Target, an acyl-CoA thioester hydrolase from Bacillaceae: MHKTTSRIQIRYGETDQMGVVYHANYVIYLEIGRTDFLASLGFKYNEMEESGYVSPVLSIDVHYKKALRYGDTATVYTWLEAYDGLKMTYGYTIVNENGETAVAAKSVHLCVTREGFRPVRVRTAFPELNKAYKLVLEGDA

Starting design, a 64-residue minibinder: SNEEEAEMVKLAIEALGFSARNMGMSPALARKHGKNLIRIGKEPTPETEARARRMVDQILKDLN

Backbone model:
């Protein structure tokens, strides 16, 4: 399965009074991983948005297992968990420096027009991305 | 198929709800998109429009 890695240096401003990453900031790390995953396929969100489309979130599921702290380096692993031409399901793990899982997550996304929020199939809007998703899901990456 | 198109509308409304509740979409923009999704929902079936209206109305009610 094609997995991308993204390294995150935990910043002081991302932590709470107990010195651990505030839970909301983990969603930002997932976004970084997802952006890097699309980049590995040759696609960038800002260019897709300039074409008149956005990719809203349908759901995010996050399971917190171990804390991360200021000074830690974390690694986000991102992959395409499922794709049916309409929904993209991304899988994520965030691991600490010891290789232990800090977070396990999934997010589900849709493609819609920027004007009007009209749902579109990826094949129609981005035929090359549709092809790349199918190849990655089949495990040829 | 009408079932696939109805599902697309339903999913777009669910994503709209997520954005309006969690991602900083303004209530005005949520109303505008919601009206468009109800209009689009008329095409697959009358039940698609009815479901779209119920879902969008609930999203907008929750924002008030």

The site comprised the target's strand residues L58 to I60, the adjoining P56 and V57, and loop residues L86, K87, L110, R114 and G116 to R121. Binder helix 1 ran across it from target R121 to the strand, while helix 2 lay against target G116, F117 and R118. All structures and binding effects described here were computed, not measured.

## Trial 1: R51E

Binder R51, in helix 3, had no steady contact with the target. In the starting design, R51E seemed inconsequential for predicted binding. E51 also stayed clear of the target, which probably explains why the charge reversal mattered little. The start remained the working design.

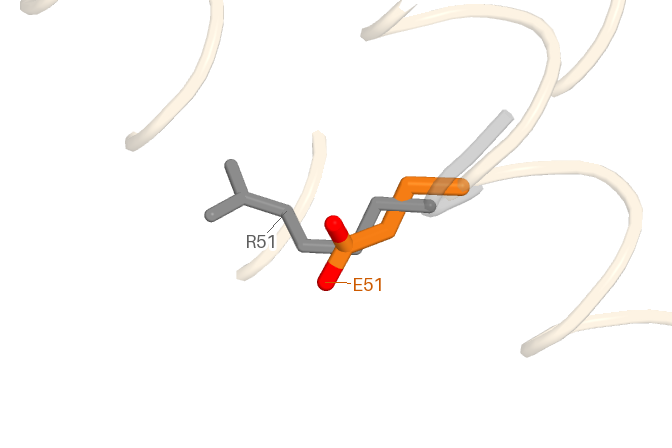
R51E, with no target residue near enough to draw; close-ups show old side chains in gray, new ones in orange and target residues in blue. The close-ups each come from a single predicted structure, whose polar contacts are dashed; the text follows the consensus of the predictions, so the two can differ.

## Trial 2: E5Q, E14V, L16E, L37I

Binder E5 formed a salt bridge with target R121, E14 grazed L58, and both leucines rested against F117. This set was predicted to underperform the working design by a wide margin. The variant could not be placed reliably on the target. A carboxylate at position 16, beside the target's aromatic ring, was a plausible liability, but no substitution was isolated.

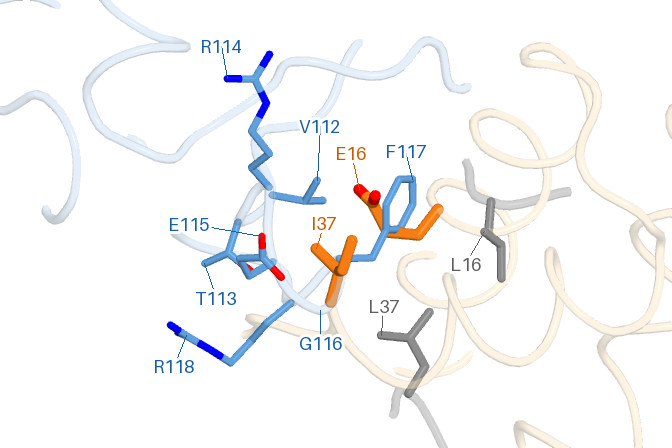
L37I and L16E, overlaid on the earlier pose beside target V112 to R118.

## Trial 3: E4Y, V9I, L11F, L37K

Binder E4 paired with target R121, V9 brushed P119, L11 sat among L86, K87 and L110, and L37 met F117. Relative to the working design, the substitutions made a far poorer predicted binder, with no dependable binding geometry. The loss of an acid, a bulkier residue 11 or a charge beside target F117 could each have contributed.

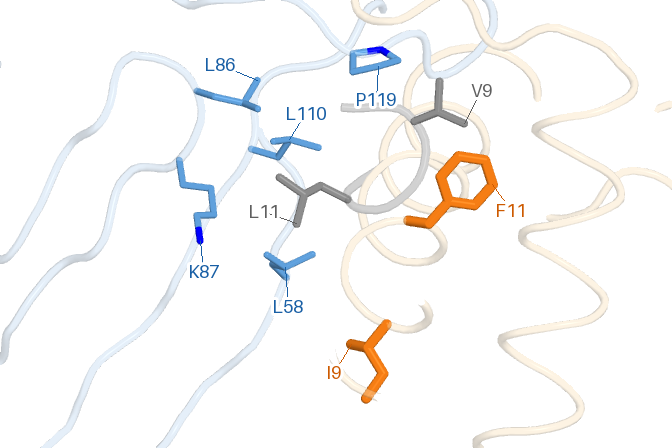
L11F and V9I, overlaid on the earlier pose with target L58, L86, K87, L110 and P119.

## Trial 4: E14Y

Binder E14, in helix 1, made only glancing contact with target L58. Against the working design, E14Y came out much weaker in predicted binding. Its placement was uncertain. The ring may have been too large for the space beside the strand, though so light an original contact did not explain the size of the loss.

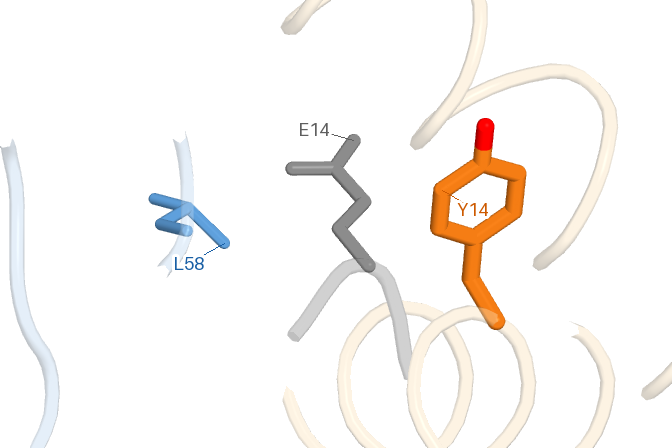
E14Y, overlaid on the earlier pose beside target L58.

## Trial 5: T45S

Binder T45, in the loop between helices 2 and 3, had no lasting target contact. T45S left the modelled hold on the target tighter and was carried into the working design. S45 gained no contact. Dropping a methyl group while keeping the hydroxyl may have helped indirectly, through the shape of the loop.

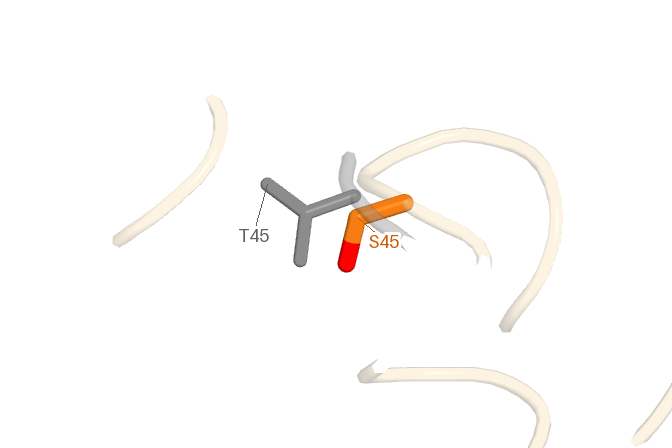
T45S, with no target residue near enough to draw.

## Trial 6: P27K

Binder P27, early in helix 2, did not consistently touch the target. Placed in the working design, P27K appeared strongly unfavorable to predicted binding and was set aside. No trustworthy complex emerged, and the contacts offered no explanation. Proline restricts the backbone, so replacing it may have altered the start of the helix in this particular sequence.

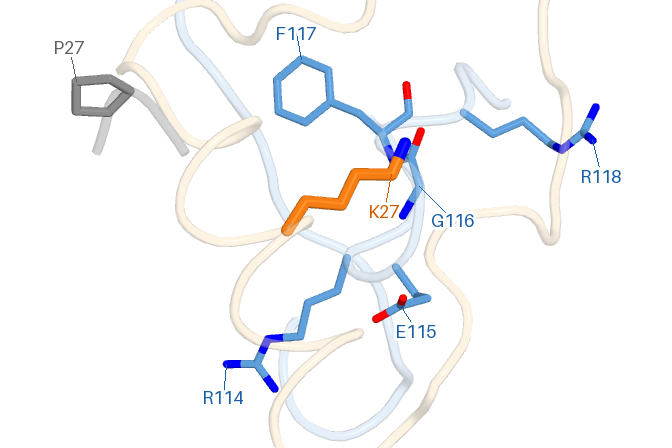
P27K, overlaid on the earlier pose with target R114 to R118.

## Trial 7: F18I

Binder F18, in helix 1, lay against target V57, S59 and I60. In predicted standing, F18I fell far below the working design, and its position on the target was unresolved. Isoleucine is also hydrophobic, but its shorter, branched side chain probably could not cover the strand as the flat ring had.

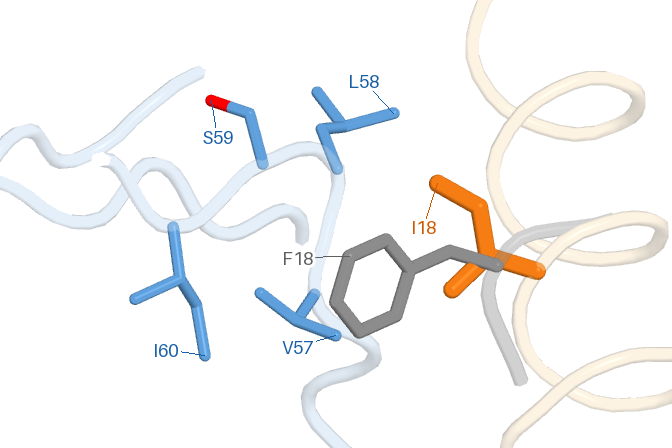
F18I with target V57, L58, S59 and I60.

## Trial 8: H33F, N36Y, R39E, I40D

In binder helix 2, H33 touched target G116 and F117, N36 hydrogen-bonded to the G116 backbone, R39 sat near the like-charged R118, and I40 leaned on that same arginine. Compared with the working design, the set produced a much poorer computed binder that could not be positioned with confidence. Two acids near target R118 might have seemed complementary, but any gain was perhaps outweighed by disturbing the hydrogen bond and the close fit against the loop.

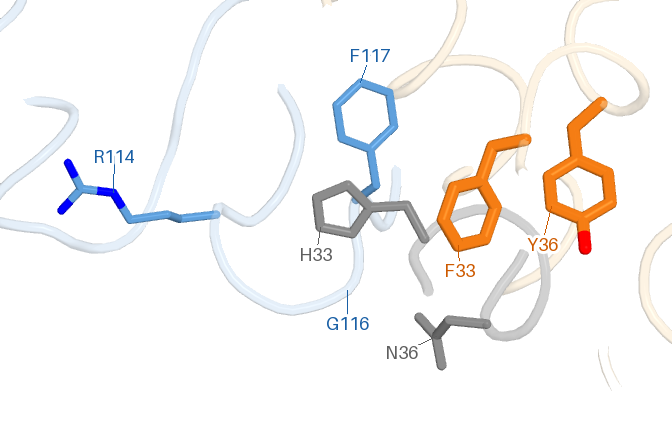
H33F and N36Y, overlaid on the earlier pose with target R114, G116 and F117.

## Trial 9: K10F, R51E

Neither binder K10, in helix 1, nor R51 engaged the target steadily. Predicted binding for the pair was far weaker than for the working design. The new residues made no steady contacts either, leaving the loss unexplained. R51E had been neutral alone, but that was before T45S, so K10F could not be singled out.

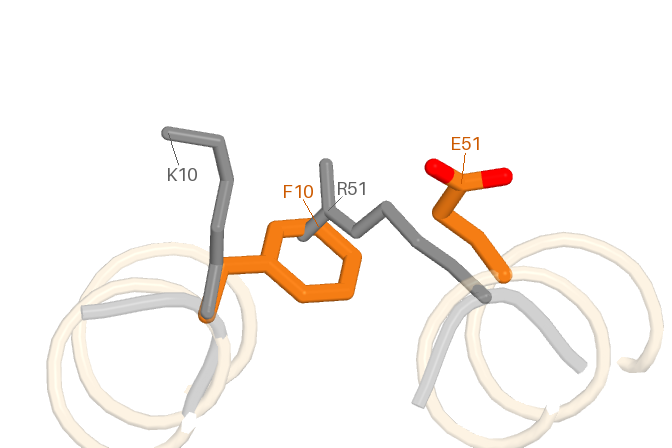
K10F and R51E, with no target residue in drawing range.

## Trial 10: I40M

Binder I40, in helix 2, rested on target R118. I40M left the predicted hold much looser than that of the working design. M40 kept that contact and also reached target P119, while binder M8 lost its contact with target R121. The longer side chain may have shifted how the binder sat, gaining locally at a cost to helix 1.

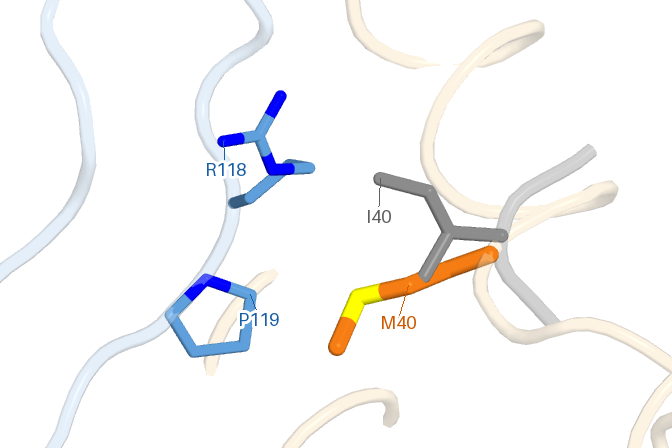
I40M with target R118 and P119.

## Trial 11: H33T, N36D

Binder H33 lay against target G116 and F117, and N36 made the hydrogen bond to the G116 backbone. In the working design, the pair seemed highly unfavorable to computed binding and yielded no reliable complex. Aspartate cannot donate a hydrogen bond to a backbone carbonyl as asparagine can, and threonine has less reach than histidine. Either could have mattered.

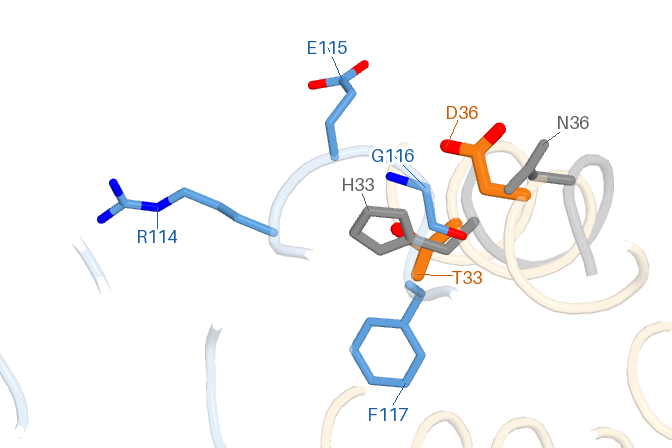
H33T and N36D, overlaid on the earlier pose with target R114 to F117.

## Trial 12: A15L

Binder A15, in helix 1, nestled against target P56 and L58. The substitution was predicted to underperform the working design severely. The variant's contacts could not be assigned with confidence. Alanine probably let the helix approach the target closely, leaving too little room for leucine.

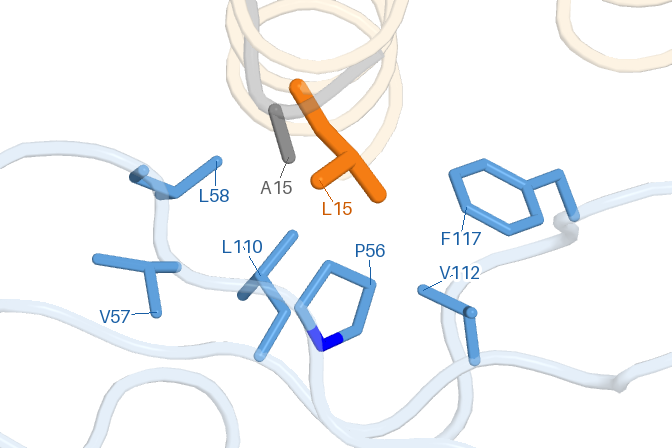
A15L with target P56, V57, L58, L110, V112 and F117.

## Trial 13: L11D, E43A

In the working design, binder L11 touched target K87 and L110, and E43, in helix 2, formed a salt bridge with target R118. Relative to that design, the pair made a far poorer predicted binder, of uncertain placement. Aspartate probably suited the nonpolar L110 badly despite the nearby lysine, although removing the salt bridge may also have counted.

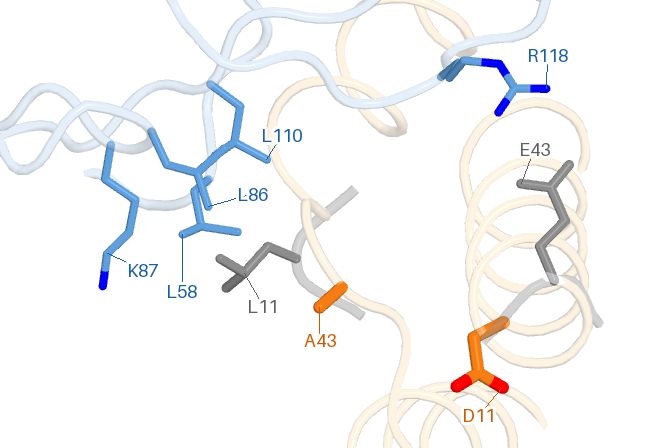
L11D and E43A, overlaid on the earlier pose with target L58, L86, K87, L110 and R118.

## Trial 14: N22H, K35E

Binder N22, in helix 1, and K35, in helix 2, had no persistent target contacts. Set against the working design, the pair was stronger in predicted binding, and both substitutions were kept alongside T45S. Neither new residue gained a steady contact. Altered helix stability or overall charge might have helped, but the two contributions could not be separated.

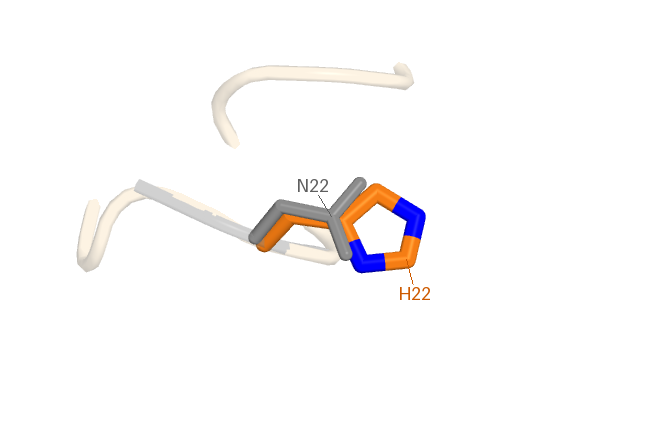
N22H, with no target residue close enough to show.

## Trial 15: E3D, K10F, P27K, P44I

Binder E3 and K10, in helix 1, and P27 and P44, in helix 2, all lacked steady target contacts. The set left the modelled hold tighter, and this variant became the working design. The new residues did not engage the target, so the contacts did not explain the gain. P27K alone and K10F with R51E had both fared badly, which suggested that their effects depended on the surrounding sequence.

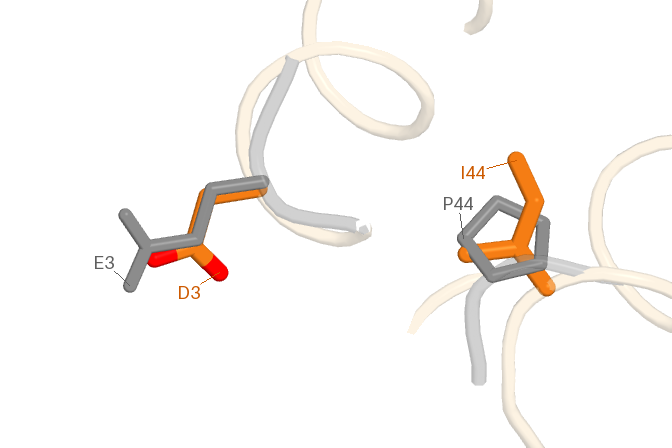
E3D and P44I, with no target residue in drawing range.

## Trial 16: E4A

Binder E4, in helix 1, formed a salt bridge with target R121. In the working design, E4A appeared inconsequential for predicted binding and was not adopted. A4 only brushed the arginine. The bridge probably contributed little, as is common for ion pairs exposed to water.

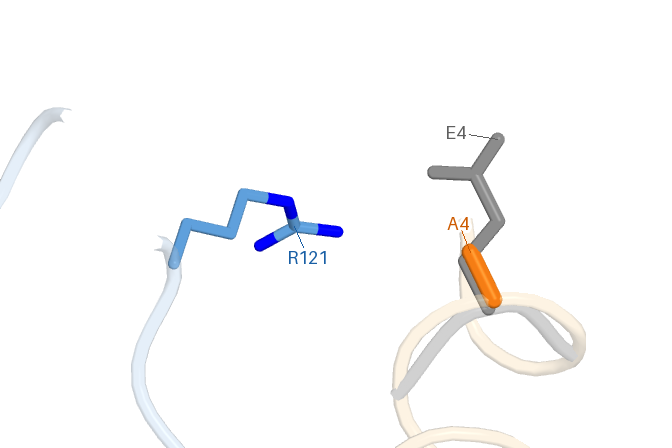
E4A beside target R121.

## The final design

The best design, from trial 15: SNDEEAEMVFLAIEALGFSARHMGMSKALARKHGENLIRIGKEISPETEARARRMVDQILKDLN

It carried E3D, K10F, N22H, P27K, K35E, P44I and T45S. Its predicted binding was far better than that of the start, and its interface was modelled with confidence.

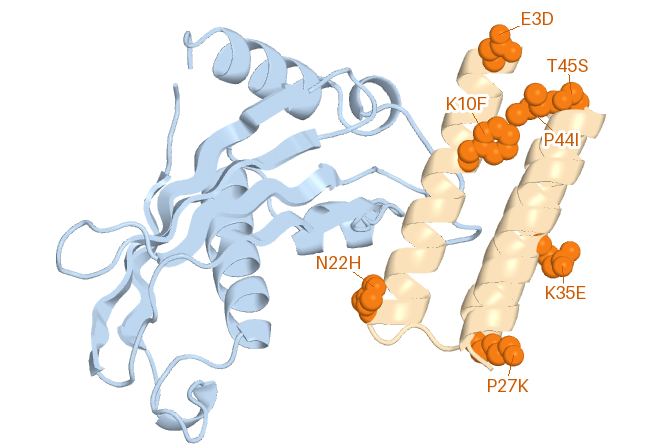
The whole final complex, with the target pale blue, the binder pale orange and side chains that differ from the start as orange spheres.

## What the predictions favored

Every retained substitution lay outside the direct contacts. The predictions thus favored keeping the interface residues and varying the scaffold, although scaffold changes could also be costly and needed judging in context.

On binder helix 1, they favored nonpolar side chains of fitting size: M8 against target L86 and P119 to R121, L11 against K87 and L110, A12 against P119, a small A15 against P56 and L58, and an aromatic F18 along the strand. Binder L16, M25, H33 and L37 surrounded target F117, the N36 amide bonded to the backbone of target G116, and a branched I40 met target R118. Single substitutions supported keeping A15, F18 and I40, as well as E14, which ended against target L58. The other roles were inferred from contacts or grouped changes, and the E4 salt bridge appeared dispensable.

The predictions argued against extra bulk at binder positions 14 and 15, isoleucine at 18 and methionine at 40. Less conclusively, they also disfavored new charges at 11, 16, 37 and 40, and loss of the amide at 36.